User: An exposed phenylalanine sits on a strand of my target, a MoaD/ThiS family protein from Bacillota. What does an 81-residue minibinder need in order to fit around it?

The target is: MQVINTGNVPDKKLITVVLRSHINPSPNLEGFSIGKKMQVKLPYDMCLDEFLKTFFHENLNEIGLIAINGRMVNSRRTLSEGDFIDIFSRIAGG

The starting binder is: MSKLSREIKKEFEKLMKENPGAVGFASLYLNTAIEKYEKGKISEKQFKKHMTMLYEFFKDHPKNPSKEYLKALEKIKKLLQ

Predicted complex (target, then binder):
Amino acid sequence: MQVINTGNVPDKKLITVVLRSHINPSPNLEGFSIGKKMQVKLPYDMCLDEFLKTFFHENLNEIGLIAINGRMVNSRRTLSEGDFIDIFSRIAGG
Amino acid sequence: MSKLSREIKKEFEKLMKENPGAVGFASLYLNTAIEKYEKGKISEKQFKKHMTMLYEFFKDHPKNPSKEYLKALEKIKKLLQ
Repeated sequence: MQVINTGNVPDKKLITVVLRSHINPSPNLEGFSIGKKMQVKLPYDMCLDEFLKTFFHENLNEIGLIAINGRMVNSRRTLSEGDFIDIFSRIAGG
Repeated sequence: MSKLSREIKKEFEKLMKENPGAVGFASLYLNTAIEKYEKGKISEKQFKKHMTMLYEFFKDHPKNPSKEYLKALEKIKKLLQ
């Protein structure tokens, strides 16, 4: 039996990334804590820009810099399975 | 420059030597935080908060740290306590 439920055969893949953010998401993510790693399931082909708008849109101005897998990236980078996203807060003052 | 800033910078620079891809953004973040702290624009508590973010980053990257890298991490951890 090659196909039992053609409508249930996944034709879209989710990826799992690791998020460590030093700013709060908006809206809140269940299980999120500042500076703690958590896994987030995302649609395949989501870029960093879309991720930020989806999970941090009210707090975008608090972002200082972003690294993926230990390297600075541009906002159009497509996210991949196992990416480790670090979000650093802006250094406010003065 | 304060003793805290000098010692933290010295140890983070050791970590950057083993993370060439992080040098640009990490030195900018580190030096910006130090400058604001030394000018009194952020408190010591705020400074240590930002240095803890860098510490956590370097603790998880790269995957195969040298013995010297691990020593530098431990020194930073103590300075941030």

Reply: That residue is Phe88, and helices 2 and 3 of the binder lie against it. All structures and outcomes here are computed predictions, and none comes from an experiment. Each candidate is built on and compared with the best design so far, called the reference. Mutated residues are the binder's, and their contact partners are the target's.

User: Tyr29 in helix 2 touches Leu65, Phe88 and Ile91 and hydrogen-bonds to the Ser89 backbone. His61 in helix 3 meets Asn69, Gly70 and Phe84 and bonds to Asp86. What does Y29G/H61Y do?

Reply: Predicted binding is far weaker, with no reliable placement of the binder. Glycine removes a large hydrophobic surface and may loosen the helix, though Tyr61 could share the blame.

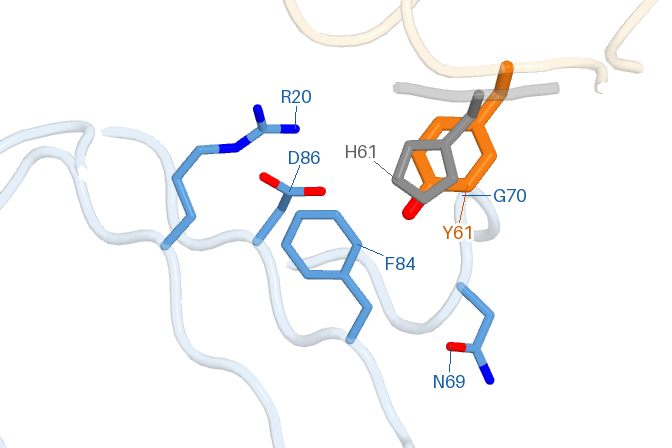
H61Y near the target's Asn69, Gly70, Phe84 and Asp86, with the old side chain gray, the new one orange and target residues blue. Each close-up shows one of several predicted models, with close polar atoms joined by dashes; some don't hold up in repeat predictions, and the text doesn't count them.

User: What about Y29F/K41H/L54I? Lys41, in a loop, touches Gly94, and Leu54 in helix 3 rests on Phe88.

Reply: It ranks far worse. Phe29 keeps the hydrophobic contacts without the hydrogen bond, His41 still reaches Gly94, and Ile54 leaves Phe88. The binder's Lys63 also nears the target's Arg71, a like charge, so several causes are plausible.

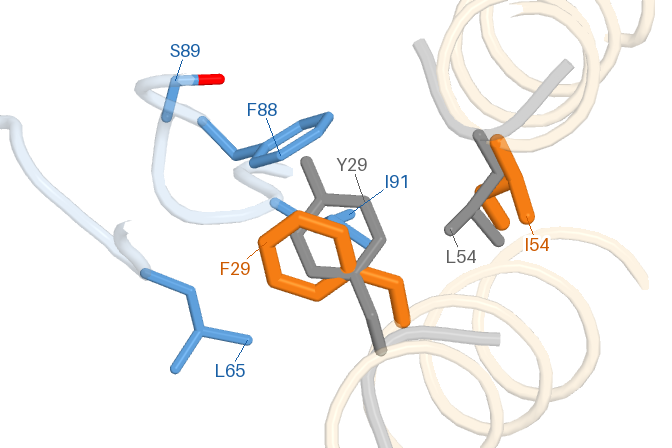
Y29F and L54I beside the target's Leu65, Phe88, Ser89 and Ile91.

User: Phe57 in helix 3 covers Gly70, Asp86 and Phe88. How does Y29I/F57E fare?

Reply: The modelled interaction gets much weaker, and the binding geometry is uncertain. Both rings flanking the target's Phe88 are gone, and Glu57 would probably put a negative charge near Asp86.

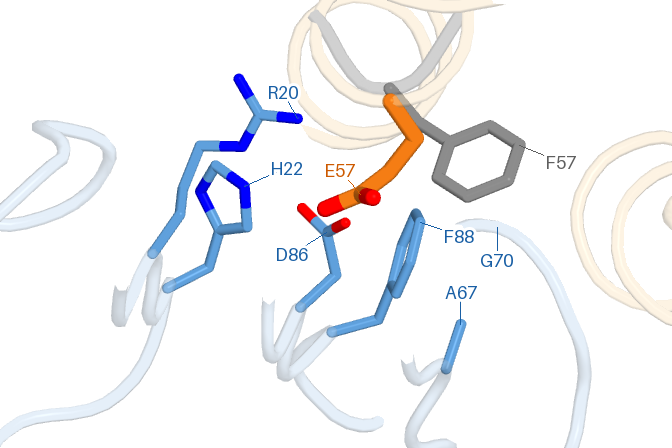
F57E, overlaid on the reference pose, near the target's Gly70, Asp86 and Phe88.

User: Phe25 in helix 2 contacts Ala67, Arg71, Met72 and Phe88. Asp60 in helix 3 forms salt bridges with Arg20 and Lys37 and touches Phe84. And with F25H/D60Y?

Reply: This candidate ranks much worse. His25 reaches only Leu65 and Met72, and Tyr60 keeps only Phe84. A polar ring on a hydrophobic patch and the lost salt bridges could both be costly.

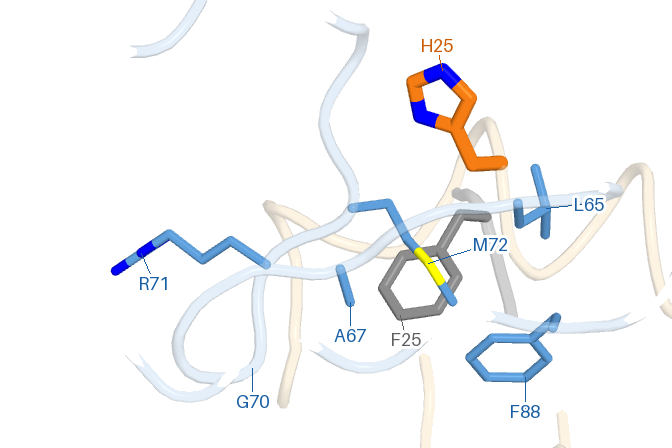
F25H among the target's Leu65, Ala67, Met72 and Phe88.

User: Gly21 in helix 2 grazes Gly70 and Arg71. What happens with G21N/K41Q/D60Y?

Reply: Predicted binding is much weaker. Asn21 lies against Arg71, Gln41 keeps Gly94, and Tyr60 only brushes Arg20. Both candidates with Tyr60 lose the salt bridges, which suggests this basic spot prefers an acid.

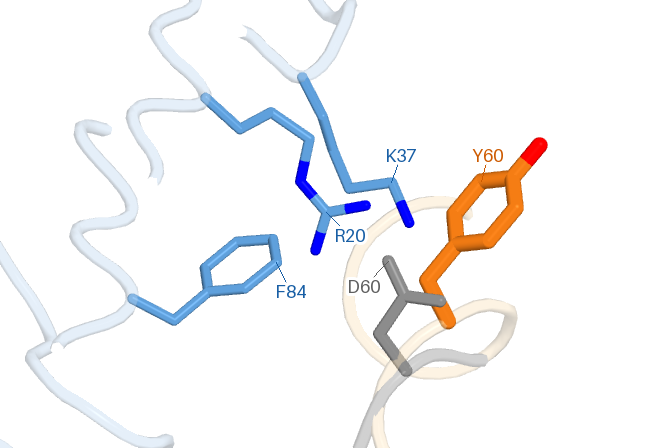
D60Y facing the target's Arg20, Lys37 and Phe84.

User: Ala22 in helix 2 has slight contact with Gly70. What about A22L/F25L?

Reply: It ranks worse. Leu22 meets Gly70 and Arg71, while Leu25 touches Leu65 and Met72 but misses Ala67 and Phe88. The bulk at 22 may shift the helix, though the two effects cannot be separated.

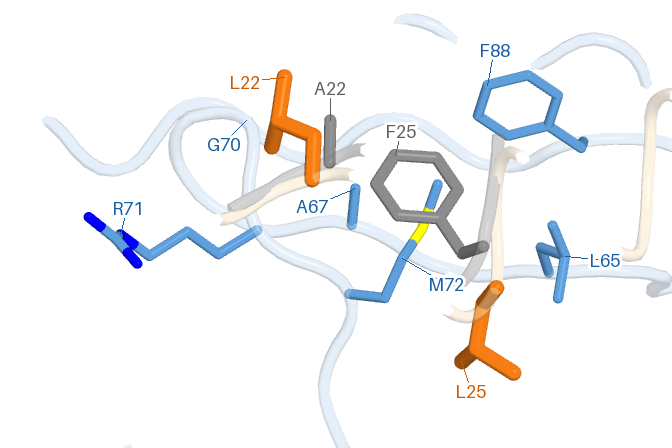
F25L and A22L near the target's Leu65, Gly70, Arg71, Met72 and Phe88.

User: G21N/Y29S/K41A revisits the positions facing Arg71, Phe88 and Gly94. What follows?

Reply: The modelled interaction gets far weaker. Asn21 again meets Arg71, Ala41 skims Gly93, and Ser29 hardly reaches Leu65 and Ile91. Serine is probably too short to cover Phe88 or bond to Ser89.

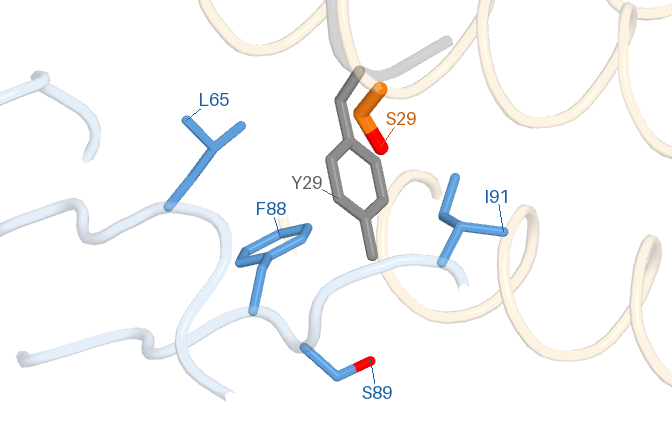
Y29S opposite the target's Leu65, Phe88, Ser89 and Ile91.

User: Met53 in helix 3 lies against His22, Phe88 and Ser89. How about M53I/H61L?

Reply: Predicted binding is weaker. Ile53 keeps His22 and Phe88 but loses Ser89, and Leu61 gives up the Asp86 bond. The binder's Tyr29 and Glu56 also lose their hydrogen bonds to the target, so branched isoleucine may disturb how the helices sit.

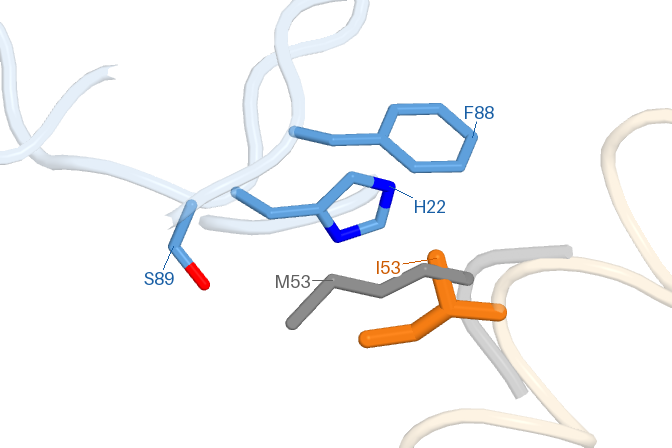
M53I beside the target's His22, Phe88 and Ser89.

User: Ala33 in helix 2 grazes Ile91, and Glu56 in helix 3 has a backbone hydrogen bond with Arg20. What does A33V/E56D do?

Reply: The pair ranks worse. Val33 presses on Ile91, and Asp56 hardly meets Arg20. Despite some new contacts elsewhere, the binder's Tyr29 and Lys36 lose their bonds to the Ser89 and Ile91 backbones, perhaps because valine crowds that stretch.

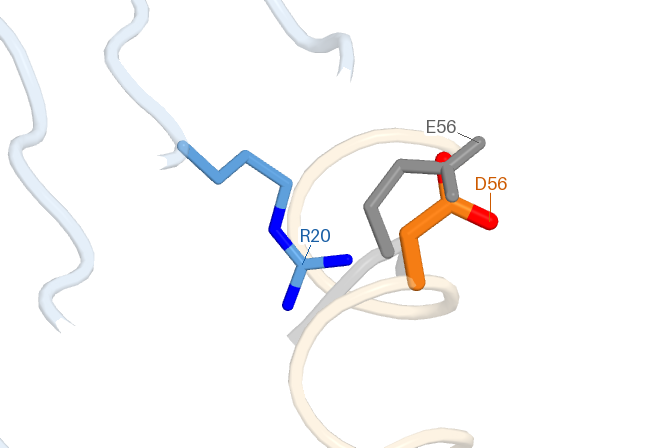
E56D next to the target's Arg20.

User: And M53Q/E56L, at the positions facing Ser89 and Arg20?

Reply: Predicted binding is stronger, and this becomes the reference. Gln53 keeps His22 and Phe88 while hydrogen-bonding to both the backbone and side chain of Ser89. The binder's His50 also bonds to Ser89, and Leu56 retains the backbone link to Arg20. Satisfying the serine is the likely gain, although Leu56 may contribute.

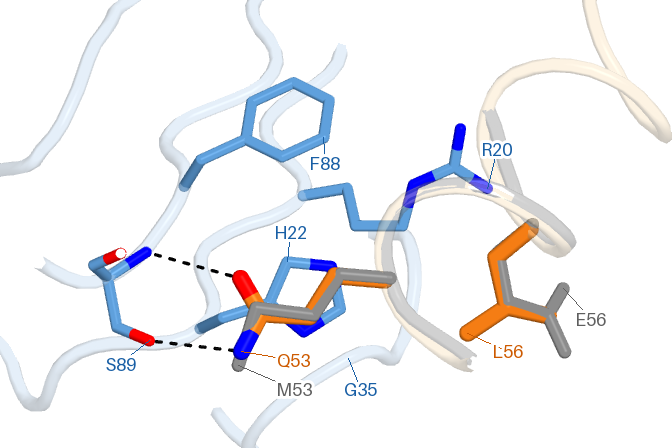
M53Q and E56L near the target's Arg20, His22, Phe88 and Ser89.

User: Gly24 in helix 2 has no lasting contact, Phe25 now touches Leu65, Ala67, Met72 and Phe88, and His61 still bonds to Asp86. What about G24P/F25L/H61L?

Reply: The modelled interaction gets stronger, so all three mutations join the reference. Pro24 skims Met72, Leu25 keeps all four partners, and the binder's Leu28 gains Leu65. Leu61 only grazes Gly70, so the Asp86 bond appears dispensable. Helix 2 may sit more snugly, but F25L and H61L each appear in worse-ranked candidates too, so context matters.

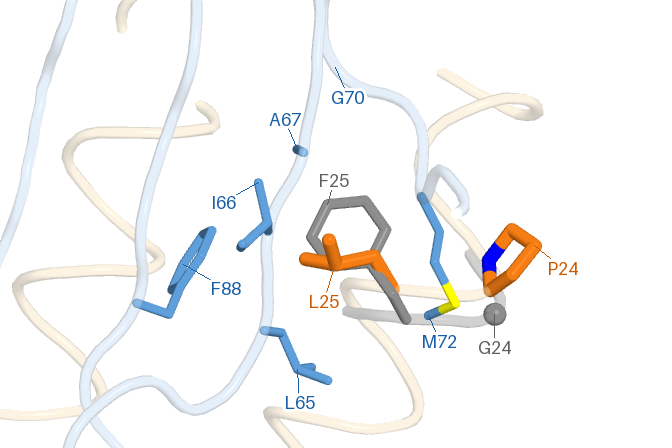
F25L and G24P by the target's Leu65, Ala67, Met72 and Phe88.

User: With Leu28 on Leu65 and Tyr29 bonded to Ser89, how does L28I/Y29F compare?

Reply: It ranks about the same, and the reference stays. Ile28 adds Met72, while Phe29 keeps the hydrophobic contacts without the bond. The tyrosine hydroxyl seems optional here, possibly because the binder's Gln53 now bonds to Ser89.

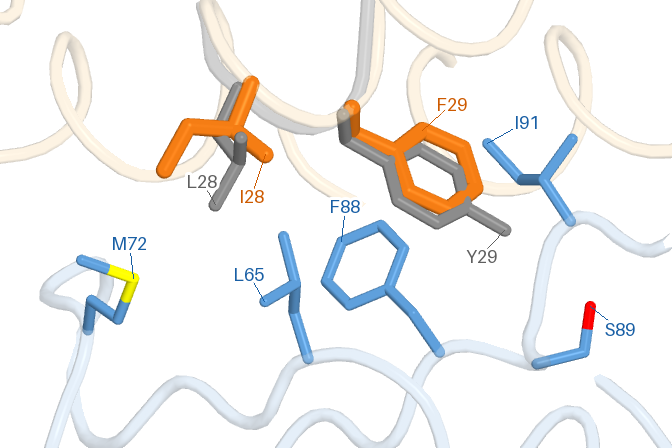
Y29F and L28I near the target's Leu65, Met72, Phe88 and Ile91.

User: Lys36 in helix 2 bonds to the backbones of Ile91 and Ala92, Ala33 grazes Ile91, and Gln53 holds Ser89. What about A33S/K36M/Q53L?

Reply: Predicted binding is far weaker. Ser33 changes little, but Met36 and Leu53 make only nonpolar contacts, and the binder's His50 lets go of Ser89. Leucine resembles glutamine in size, so the missing amide is a likely cause, alongside the lost lysine bonds.

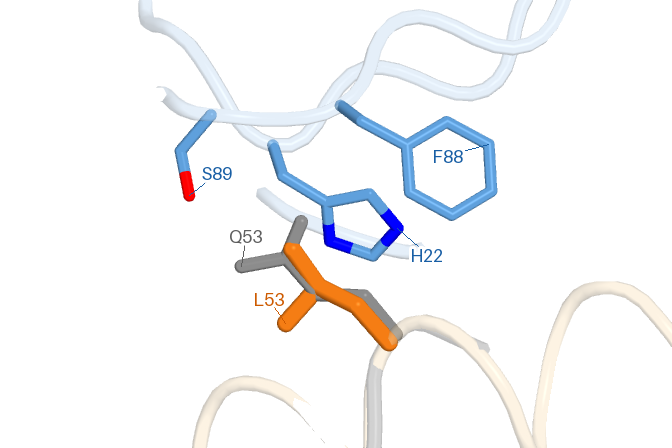
Q53L beside the target's His22, Phe88 and Ser89.

User: A22S/Y29R/K36F alters the residues facing Gly70, Phe88 and the Ile91 backbone. What results?

Reply: Predicted binding is essentially unchanged, so the reference stands. Ser22 still grazes Gly70. Arg29 reproduces the tyrosine's contacts, including the Ser89 bond, presumably through its long stem and polar tip. Phe36 lies along Ile91, Ala92 and Gly93, which may offset the lost hydrogen bonds.

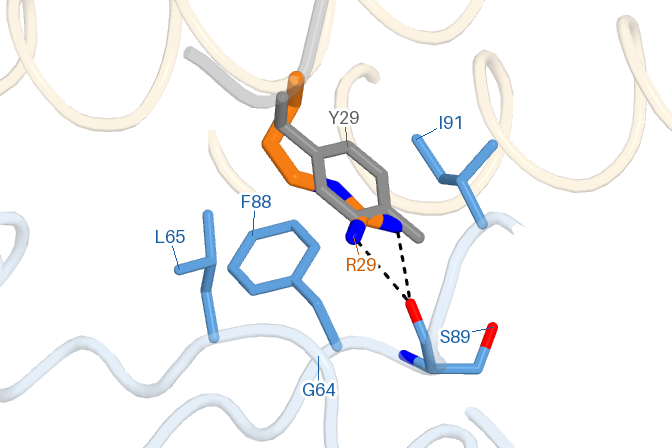
Y29R among the target's Leu65, Phe88, Ser89 and Ile91.

User: Leu28 touches Leu65, while in the loop Lys41 now meets Gly93 and Ile42 meets Ile91. And L28P/K41F/I42L?

Reply: The ranking holds about level, and the reference is kept. Leu42 retains Ile91, while Pro28 and Phe41 have no lasting contacts, so those two positions look peripheral. The contacts do not explain why a proline is tolerated within the helix.

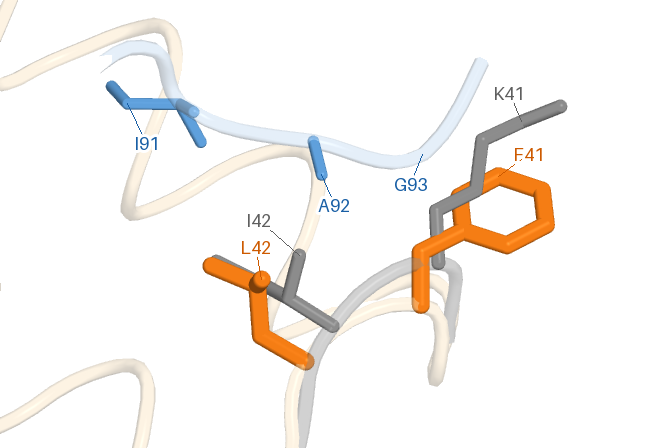
I42L and K41F near the target's Ile91, Ala92 and Gly93.

User: Lys36 bonds to Ile91 and Ala92, Leu54 touches Phe88, and Leu56 links to Arg20. What does K36R/L54F/L56A do?

Reply: The modelled interaction gets weaker. All three replacements keep those contacts, and Arg36 adds Gly93, but the binder's Leu25 loses Phe88. The larger Phe54 may displace it, though the evidence is thin.

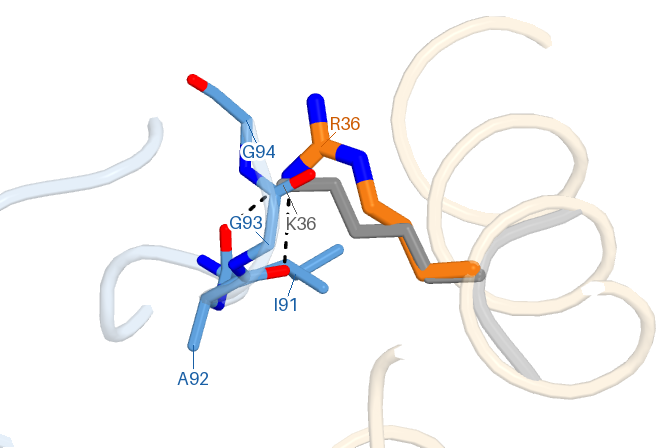
K36R along the target's Ile91, Ala92, Gly93 and Gly94.

User: Leu15 in helix 1 is clear of the target, Pro24 skims Met72, and Gln53 bonds to Ser89. How about L15P/P24G/Q53E?

Reply: It ranks much the same, leaving the reference in place. Pro15 makes no contact, and Gly24 still skims Met72, so proline at 24 seems unnecessary. Glu53 keeps both Ser89 bonds, and the binder's Lys49 adds another. Position 53 apparently needs a hydrogen-bonding tip at this reach, charged or not.

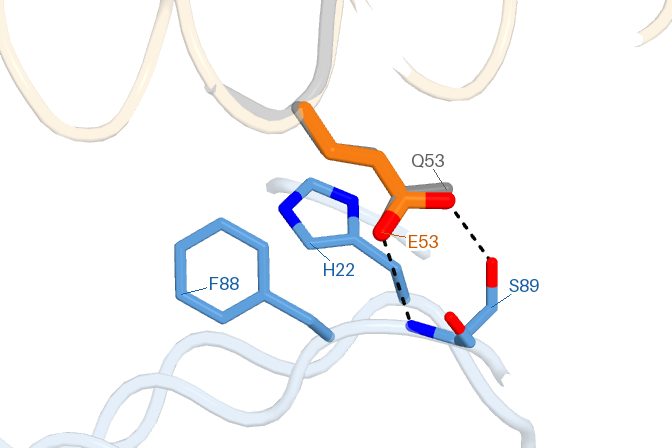
Q53E beside the target's His22, Phe88 and Ser89.

User: Ala22 sits near Gly70, and Leu25 spans Leu65, Ala67, Met72 and Phe88. What happens with A22E/L25M?

Reply: Predicted binding is weaker. Glu22 gains a salt bridge with Arg71, but Met25 retains only Met72, and the binder's Leu28 leaves Leu65. An exposed charge pair probably cannot repay the lost packing. As with A22L, a larger residue at 22 coincides with position 25 slipping off Phe88.

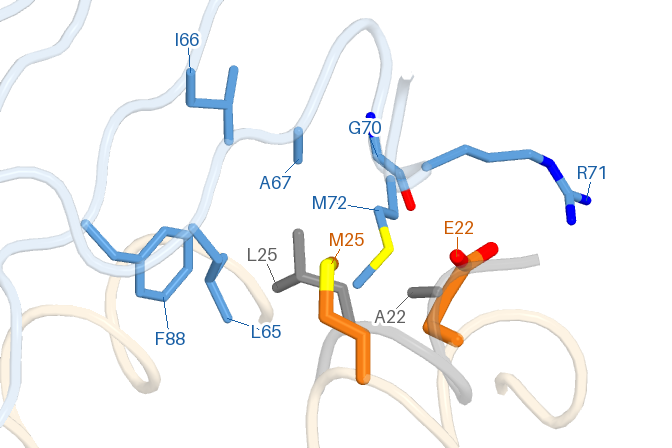
L25M and A22E near the target's Leu65, Ala67, Arg71, Met72 and Phe88.

User: What about Q53W/L56M, where the current residues bond to Ser89 and Arg20?

Reply: That candidate ranks worse. Trp53 bonds to His22 and still touches Phe88, and Met56 adds packing against Arg20 and Gly35. However, binder positions 29, 50 and 53 all lose their Ser89 bonds, probably because the bulky ring disrupts that network.

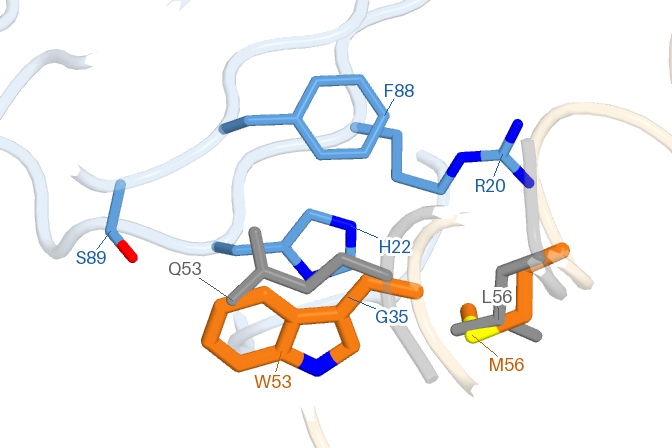
Q53W and L56M near the target's Arg20, His22, Gly35, Phe88 and Ser89.

User: Which design is best overall?

Reply: The one carrying G24P/F25L/M53Q/E56L/H61L. It ranks far better than the start, and its interface is predicted with confidence.

Its sequence is: MSKLSREIKKEFEKLMKENPGAVPLASLYLNTAIEKYEKGKISEKQFKKHMTQLYLFFKDLPKNPSKEYLKALEKIKKLLQ

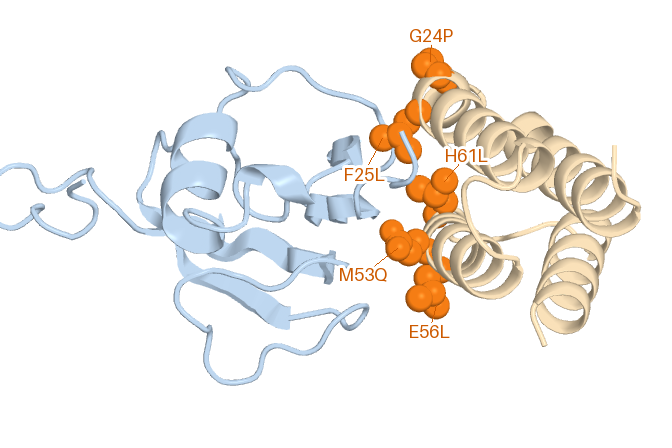
The final complex, with the target pale blue, the binder pale orange and the side chains that differ from the start as orange spheres.

User: So what does this target want from a binder?

Reply: The predictions favor hydrophobic cover around the target's Phe88, edged with polar partners. On the binder, that means leucine or phenylalanine at 25, leucine at 54 and phenylalanine at 57. Position 29 needs a large side chain that spans the target's Leu65, Phe88 and Ile91, such as tyrosine or, in the improved design, phenylalanine or arginine.

For the polar edge, they favor glutamine or glutamate at 53 to bond with the target's Ser89, and aspartate at 60 for its Arg20 and Lys37. Lysine or phenylalanine at 36 can follow the target's tail from Ile91, while binder positions 24, 28 and 41 look permissive.

The predictions argue against small residues at 29, nonpolar or bulky ones at 53, an acid at 57, losing the acid at 60, and enlarging 22 or 33 much beyond alanine. Since every candidate combines mutations, each of these preferences is an inference.